Designing a nanobody against a bacterial riboflavin kinase

The target is a bacterial riboflavin kinase, or possibly one domain of it: MGKRAGRNPDKKQFGKGLKMTGTVVSGLGVSASFLAIPWVNEQINQKLNFSPYYGTLNIDVHDPNIQKALKKQKSERIVPAEKDFCDALLFGGVIAGRYRCGIILPLVSGYPESILEVVAPVHLKHALGIKDGDGVEVEVQVHV

The starting nanobody is: EVQLVESGGGLVQAGGSLRLSCVASGIISEDSFMAWYRQPPGNERDWVATIYKKRTVYADSVKGRFTVSRDNAKNTLYLQMNSLEPEDTATYYCWDYRDNIWGQGTLVTVSS

Here is the predicted structure of the unmutated complex.
């Protein structure tokens, strides 16, 4: 998307994502189990063009409305190939301004409202040198 | 609906082996998505291994030493643990995706 459109007030800008800062937290600890499923990791690869490390970085963005806001955006979708799994929304993103990543939003009842699950081709805690309690910026790429 | 009961934990010397069992009260099939997790004393619960259909995936720390398997006729998930190290000391949990069900855990202690 070039910047040729200038400042036409009736046209939406493409590009840029939603930038958020959050706190690294421990998740429920089951993300590796899901990412190990071929139709999960293959769809991430197909749609975001990387093979995920089997783990997520969980970020509490301290905003209980964030998932409702993301559900209103256009996104990719991980669609189960098997019965008894729920869909998940999938967004591209950048973590800490340095690494390409994906943000996975499982469409399940009772999912923690202010948590973003971040997946990347590398082990993000190791790559970023961060631990639970640290602050981190994530940009979720959305299209309006 | 499904209840999971782990067993087979105990005290073992480093270099030893144990086989853990997880018996489900409901039907397990080859399509069941199940996993082993472990919680070292005073630490977070860590993923160990997953089984789904005929696929198995392992955490790097246990790869080559642990084997997950399933006997659908017995409604049982197994974890064969070889070449045990003191760092494998943990309470081991069986997990089933279908109802997000955890077992009560079985303690494995590896002494040096």
């Amino acid at each position: 998307m070039g910047k040729r459109a200038g400042r036409n007030p009736d046209k939406k800008q493409f590009g840029k994502g939603l930038k958020m800062t959050g706190t690294v937290v421990s998740g429920l600890g089951v993300s590796a189990s899901f990412l190990a499923i071929p139709w999960v990791n293959e769809q991430i690869n197909q749609k975001l063009n990387f093979s995920p490390y089997y783990g997520t970085l969980n970020i509490d963005v301290h905003d209980p409305n964030i998932q409702k806001a993301l559900k209103k955006q256009k996104s990719e979708r991980i669609v189960p190939a098997e019965k008894d799994f729920c869909d998940a929304l999938l967004f591209g993103g950048v973590i800490a301004g340095r690494y390409r990543c994906g943000i996975i939003l499982p469409l399940v009842s009772g999912y923690p409202e202010s948590i973003l699950e971040v997946v990347a081709p590398v082990h993000l805690k190791h790559a970023l040198g961060i631990k639970d309690g640290d602050g981190v910026e994530v940009e979720v790429q959305v299209h309006v | 609906e499904v209840q999971l009961v782990e067993s087979g934990g105990g005290l073992v010397q480093a270099g030893g082996s144990l086989r853990l069992s997880c018996v489900a009260s409901g039907i397990i099939s080859e399509d069941s998505f199940m996993a082993w997790y472990r919680q070292p004393p005073g630490n977070e619960r860590d993923w160990v291994a997953t089984i789904y259909k005929k696929r198995t995936v392992y955490a790097d720390s246990v790869k080559g030493r642990f084997t997950v398997s399933r006997d659908n006729a017995k409604n049982t998930l197994y974890l064969q643990m070889n070449s045990l190290e003191p760092e494998d000391t943990a309470t081991y949990y069986c997990w089933d995706y279908r109802d997000n069900i955890w077992g009560q855990g079985t303690l494995v202690t590896v002494s040096s």

The site centres on a helical stretch of the target carrying Ala32, Ser33, Phe34, Ala36, Pro38 and Trp39. Loops contribute Gly29, Val30, Ile37, Tyr54 and Phe85, along with the acidic Glu82 and Asp84. Numbering is sequential along each chain and follows no antibody scheme. All structures and binding effects here are computed predictions, and however plausible they look, none has been measured.

In the starting model, the nanobody's Tyr37 and Thr50 hydrogen bond to target Ser33, while its Trp47, Trp95 and Trp102 cover target Val30, Ala32 and Phe34. Its Phe33, Tyr52 and Tyr97 gather around target Phe85, and its Lys53 forms a salt bridge with target Glu82. Each step edits the best design so far, the parent, and is judged against it.

Step 1 makes D31K, R55S, Y97L and R98K together, and is predicted to improve binding. In CDR3, Leu97 rests against target Phe34 and Phe85 as the tyrosine did, so an aliphatic side chain can evidently serve there. Shortening binder Arg55 to serine gives up a contact with target Pro38, and binder positions 31 and 98 have no consistent partner before or after. These contacts do not explain the gain. Replacing an acid with a base may suit the site's acidic loop, but no edit is isolated. All four are carried forward.

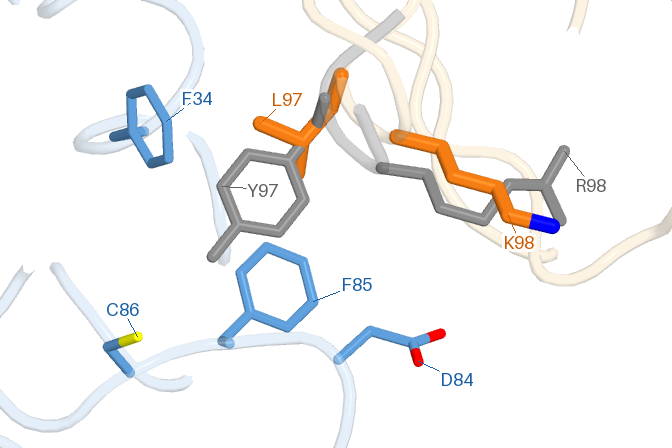
Y97L and R98K near target Phe34, Asp84 and Phe85, with old side chains in gray, new ones in orange and target residues in blue. Only one of the repeated predictions is pictured each time, with dashes for its possible hydrogen bonds; only those that persist from model to model count as bonds in the text.

Step 2 combines F33L, Y52D, W95Q and L97Y, and is predicted to impair binding severely. The variant cannot be placed reliably on the target, so we can reason only from the parent. There, binder Phe33 and Tyr52 both meet target Phe85, and binder Trp95 covers target Val30 and Phe34. Replacing those rings removes much nonpolar surface, and Asp52 would put an acid where the tyrosine hydrogen bonds to target Glu82. Either could contribute, and the parent stays.

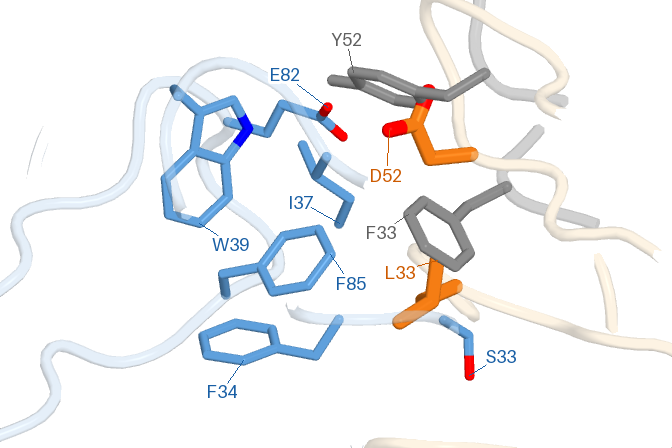
F33L and Y52D, with target Ser33, Phe34, Ile37, Trp39, Glu82 and Phe85.

Step 3, K53R, is predicted to be harmless but no help. The lysine's salt bridge to target Glu82 becomes an arginine bridge to target Asp84, and binder Tyr52 moves its hydrogen bond the same way, while binder Leu97 leaves target Phe85. Trading one carboxylate for its neighbour appears to be an even exchange. Lys53 is retained.

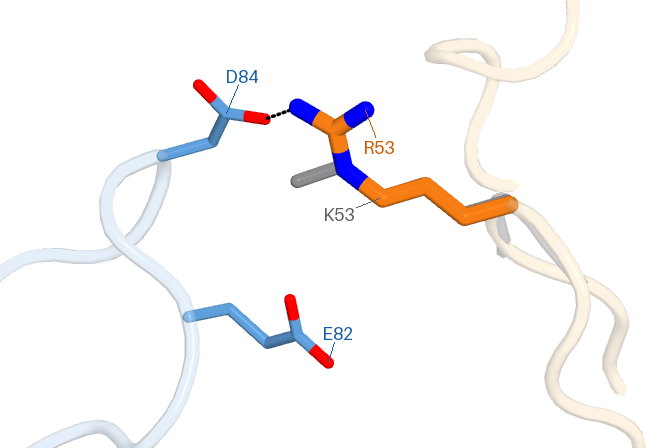
K53R beside target Glu82 and Asp84, with the parent laid onto the variant's pose.

In step 4 the edits are A35T, T50N, Y52Q and L97I, and the modelled interface deteriorates sharply. No dependable pose emerges. In the parent, binder Thr50 hydrogen bonds to target Ser33 and binder Ala35 just reaches the same serine, so enlarging both may crowd it. The nanobody also loses the Tyr52 ring that lies against target Glu82 and Phe85. The damage cannot be divided among the edits, and none is kept.

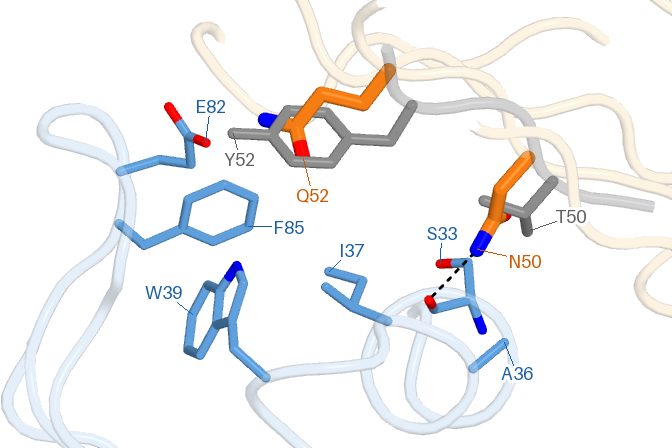
Y52Q and T50N, with target Ser33, Ala36, Ile37, Trp39, Glu82 and Phe85.

Step 5 changes CDR1 with F33N, leaving predicted binding about where it was. The phenylalanine lies against target Ser33, Ile37 and Phe85, whereas the asparagine only grazes target Glu82 and Phe85. Binder Tyr52 meanwhile shifts from target Phe85 to Pro38. For all its contacts, the Phe33 ring seems dispensable, perhaps because the tyrosine's new packing compensates. The parent is unchanged.

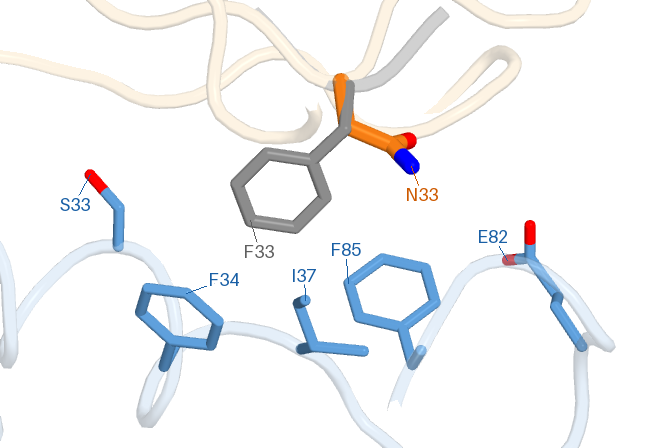
F33N among target Ser33, Phe34, Ile37, Glu82 and Phe85.

Step 6, T50I in CDR2, is predicted to be very harmful. Isoleucine keeps threonine's branching but replaces its hydroxyl with a larger, nonpolar group, so it cannot make the hydrogen bond to target Ser33. The model no longer settles on a trustworthy complex. The likely cause is the missing bond, the extra bulk or both, and Thr50 stays.

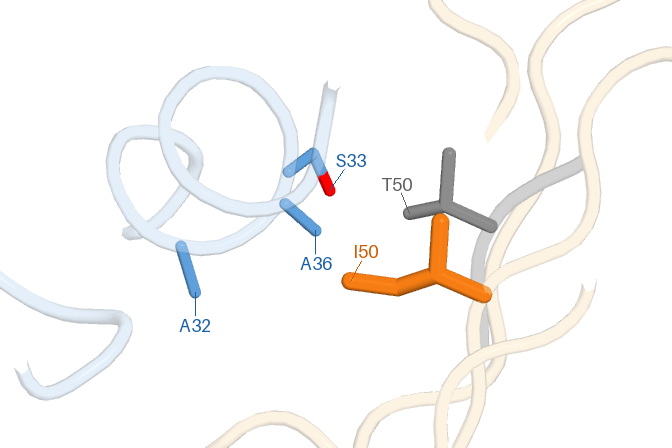
T50I facing target Ala32, Ser33 and Ala36.

Step 7 makes F33S, and the modelled interface improves. The nanobody's new serine gives up the ring's packing and only brushes target Ile37. Binder Tyr52 again moves from target Phe85 to Pro38, and this time binder Thr50 also settles against target Ala36. Since asparagine produced the same tyrosine shift without a gain, that shift is not the whole explanation. The smaller serine may let CDR2 sit closer to the helix. This variant becomes the parent.

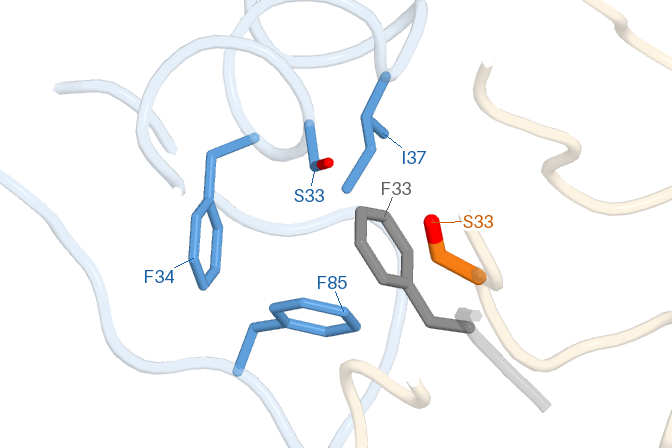
The nanobody's F33S edit beside the target's Ser33, Phe34, Ile37 and Phe85.

Step 8 edits the same position with S33V, and is predicted to improve binding greatly. Valine sits properly against target Ile37, which the serine scarcely reached. Nearby, binder Lys31 comes to lie on target Glu82 and binder Ser55 on target Pro38, although binder Trp95 loses target Phe34. Taking phenylalanine, asparagine, serine and valine together, the position seems to prefer a side chain nonpolar enough to match the isoleucine and compact enough to let its neighbours close in. Val33 is carried forward.

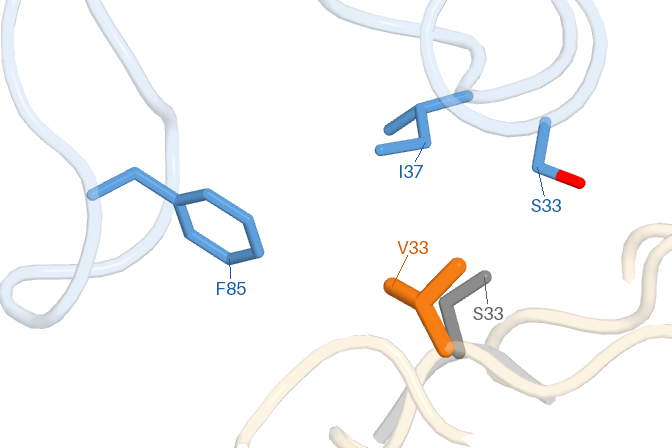
The nanobody's S33V edit with the target's Ser33, Ile37 and Phe85.

Step 9 brings K31A, Y52F, V57A and L97F, a set predicted to be strongly harmful. Binder Ala31 cannot keep the lysine's salt bridge to target Glu82. Binder Phe52 still meets target Ile37 and Glu82, but lacks the tyrosine's hydrogen bonds to Trp39 and Glu82 and no longer packs against Pro38 or Trp39. Binder Ala57 hardly reaches target Ala36 and Tyr54, which the valine covered, and binder Phe97 keeps target Phe85 but loses Phe34. Binder Tyr37 also loses its hydrogen bond to the backbone of target Val30. Every edit removes something, so none can be singled out, and all are dropped.

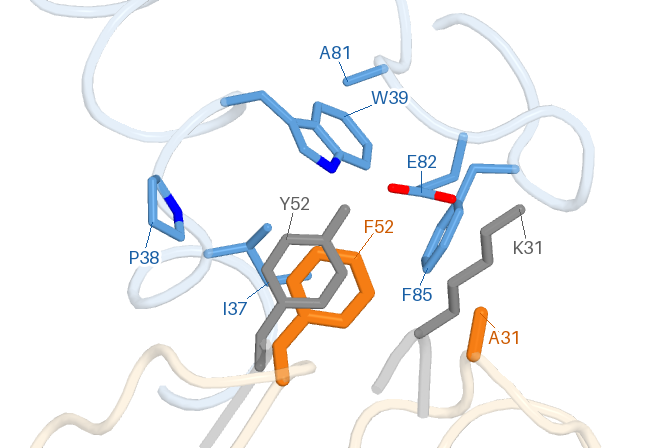
Y52F and K31A, with target Ile37, Pro38, Trp39, Glu82 and Phe85.

Step 10, S29T, is predicted to be neutral. Neither serine nor threonine at this CDR1 position makes lasting contact with the target, so the added methyl group presumably has nothing to act on. The parent keeps Ser29.

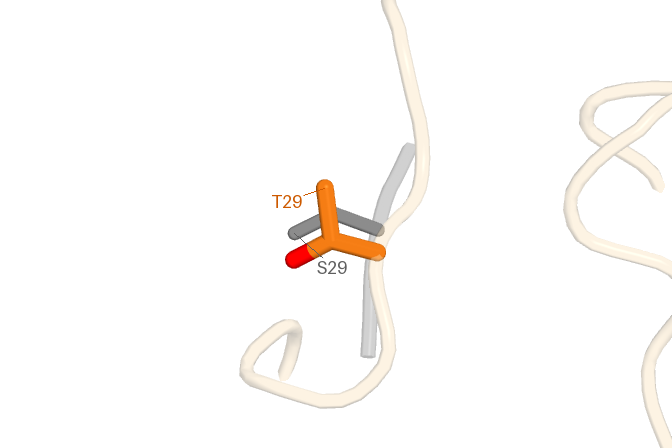
S29T, with no target residue close enough to be drawn.

With Y52Q alone in step 11, the modelled interface deteriorates badly. In the parent, Tyr52 lies across target Ile37, Pro38, Trp39 and Glu82, hydrogen bonding to the tryptophan and the glutamate. With glutamine there is no reliable bound arrangement to inspect. An amide can form hydrogen bonds, but it probably cannot stand in for the broad, rigid ring. The edit is discarded.

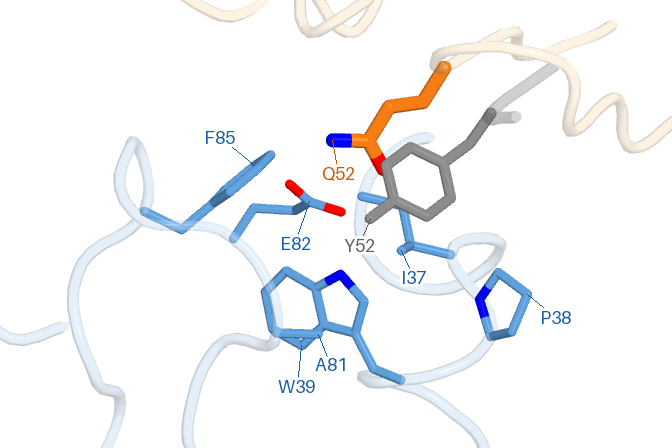
Y52Q amid target Ile37, Pro38, Trp39, Glu82 and Phe85.

Step 12 tries Y52V, which is predicted to impair binding heavily. Valine makes only glancing contact with target Ile37 and none of the tyrosine's hydrogen bonds. Binder Lys31 and Ser55 lose their packing on target Glu82 and Pro38, respectively, and the return of binder Trp95 to target Phe34 does not make up for it. Nonpolar character without reach appears insufficient, and Tyr52 remains.

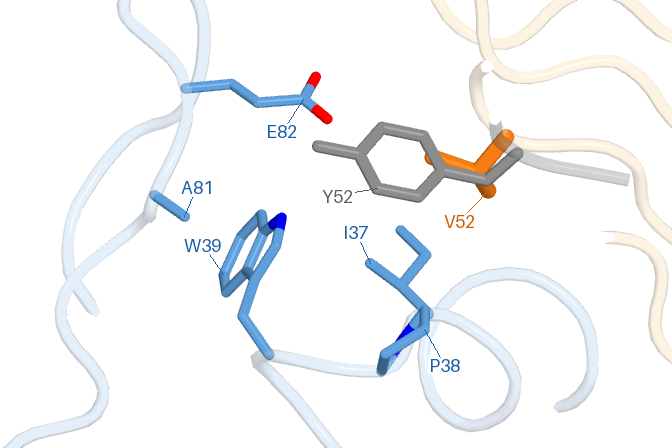
Y52V with target Ile37, Pro38, Trp39, Ala81 and Glu82.

Step 13 combines K31R, Y52W, K53R and L97N, and is predicted to be very harmful. The contacts mostly fail to show why. Both new arginines keep salt bridges to target Glu82, binder Trp52 covers the tyrosine's partners plus target Ala81, and binder Asn97 still meets target Phe34 and Phe85. There is even extra packing elsewhere. However, the hydrogen bond to target Trp39 goes, as does the one between binder Thr50 and target Ser33. The larger ring may displace CDR2, or the polar asparagine may sit poorly against the phenylalanines. The parent stands.

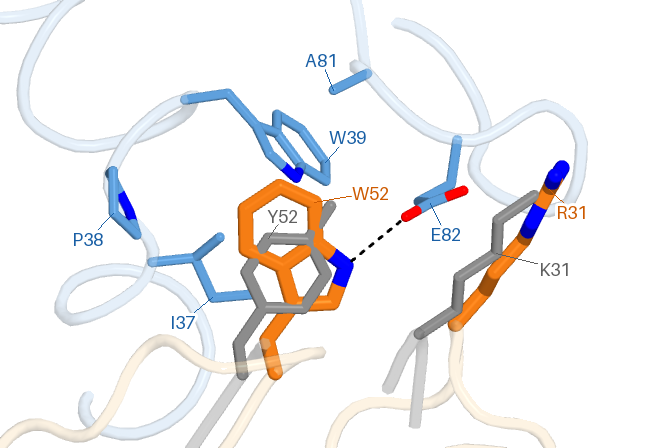
Y52W and K31R, with target Ile37, Pro38, Trp39, Ala81 and Glu82.

Step 14 is T50S, and the modelled interface deteriorates markedly. Although serine has a hydroxyl, it loses the hydrogen bond to target Ser33 and only skims that residue and Ala36. Binder Ser55 also comes away from target Pro38. Threonine's methyl group probably both fills space and orients the hydroxyl. Read alongside the isoleucine result, this suggests that the position needs threonine's particular combination of shape and polarity, and Thr50 is kept.

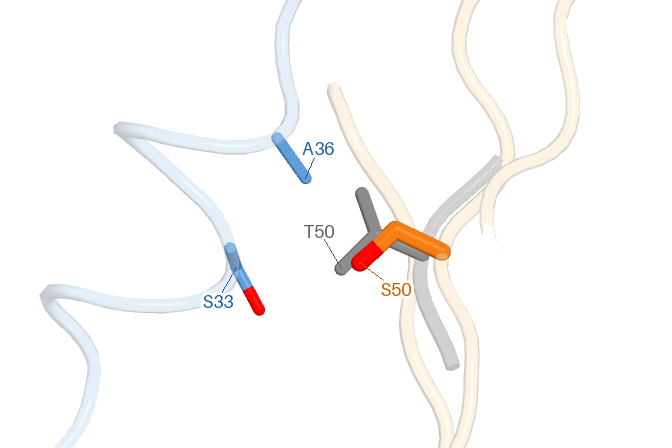
T50S opposite target Ser33 and Ala36.

Step 15, N100Q in CDR3, is predicted to impair binding. Either amide makes only marginal contact with target Leu28, so the local picture offers little explanation. Binder Leu97 does lose target Phe34, which may mean that the longer side chain disturbs the loop. An unfavourable approach between binder Glu44 and target Asp132 also disappears, without rescuing the variant. Asn100 stays.

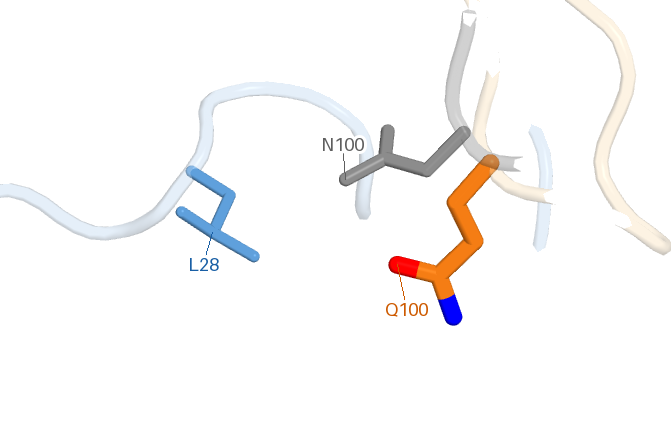
N100Q next to target Leu28.

Step 16 introduces K31H, S32N, K54T and D99R, which together are predicted to be helpful. Binder His31 stays against target Glu82, with a hydrogen bond in place of the lysine's salt bridge. The other edited positions have no persistent target contact in either form. Binder Leu97 gains target Ser33, and binder Glu44 is no longer close to target Asp132. Relieving that repulsion could help, but it also happened in steps 3 and 15 without benefit. The gain belongs to the set as a whole, which becomes the parent.

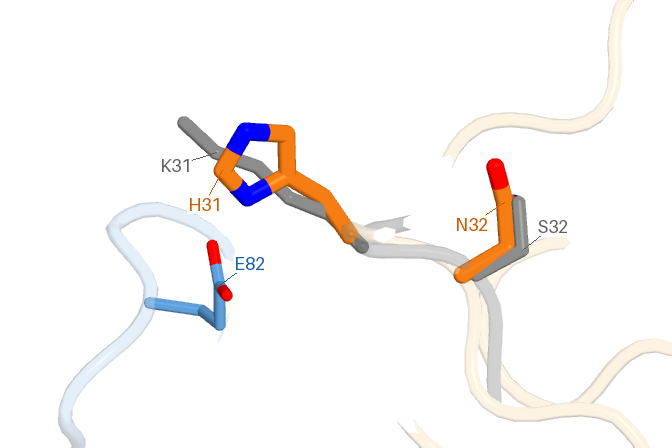
K31H and S32N, with target Glu82.

Step 17 makes H31N, A35I, S55R and V57I, and is predicted to impair binding severely. The variant has no credible docked position. In the parent, binder Ala35 is next to target Ser33, binder Ser55 lies on target Pro38, and binder Val57 covers target Ala36 and Tyr54. Enlarging all three may hold the nanobody off the helix, while replacing His31 may disturb its bond to target Glu82. The causes cannot be separated, and the edits are not kept.

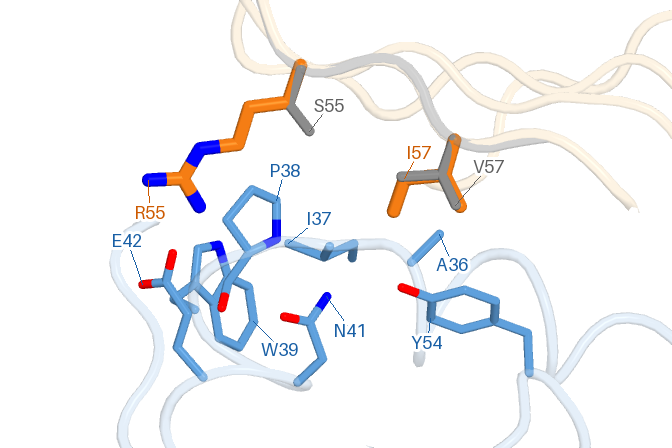
V57I and S55R near target Ala36, Ile37, Pro38, Trp39 and Tyr54, with the variant laid onto the parent's pose.

The best design overall is the one from step 16, which has a confidently modelled interface and is predicted to bind far better than the start. Relative to the starting nanobody it carries D31H, S32N, F33V, K54T, R55S, Y97L, R98K and D99R.

Its sequence is: EVQLVESGGGLVQAGGSLRLSCVASGIISEHNVMAWYRQPPGNERDWVATIYKTSTVYADSVKGRFTVSRDNAKNTLYLQMNSLEPEDTATYYCWDLKRNIWGQGTLVTVSS

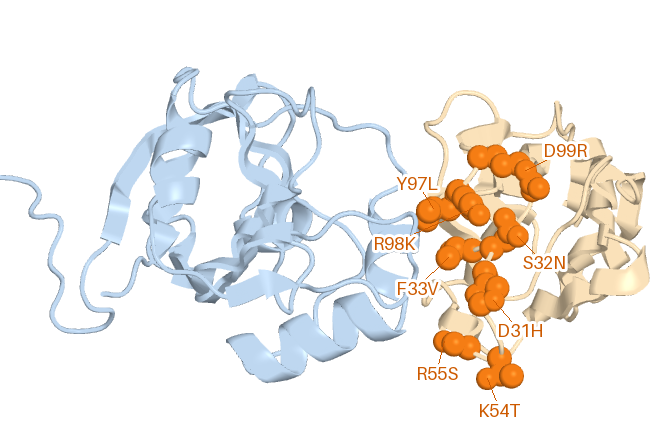
The whole final complex, with the target in pale blue, the nanobody in pale orange and side chains that differ from the start as orange spheres.

Against this target, the predictions favor a close fit to the helix, built around binder positions 33, 50 and 52. Position 33 does best with a compact nonpolar side chain, valine, against target Ile37. Position 50 favors threonine, which hydrogen bonds to target Ser33 and packs against Ala36. Position 52 favors tyrosine, whose ring spans target Ile37, Pro38 and Trp39 while it hydrogen bonds to Glu82. Single edits support each of these preferences.

The evidence for the surrounding positions is less direct. In the final model, binder Tyr37 hydrogen bonds to target Ser33 and the Val30 backbone, while binder Trp47, Val57, Trp95, Leu97 and Trp102 supply nonpolar cover for target Val30, Ala32, Phe34, Ala36, Tyr54 and Phe85. The target's acidic loop is met by hydrogen bond donors and positive charges: binder His31 and Lys53 at Glu82, and binder Lys98 at Asp84.

The predictions argue against replacing binder Thr50 with even its near relatives serine and isoleucine, removing the ring at position 52, or lengthening Asn100. More tentatively, they disfavor enlarging several residues that face the helix at once. Extra contact is a poor guide by itself, since valine at position 33 touches less of the target than phenylalanine and yet gives much better predicted binding.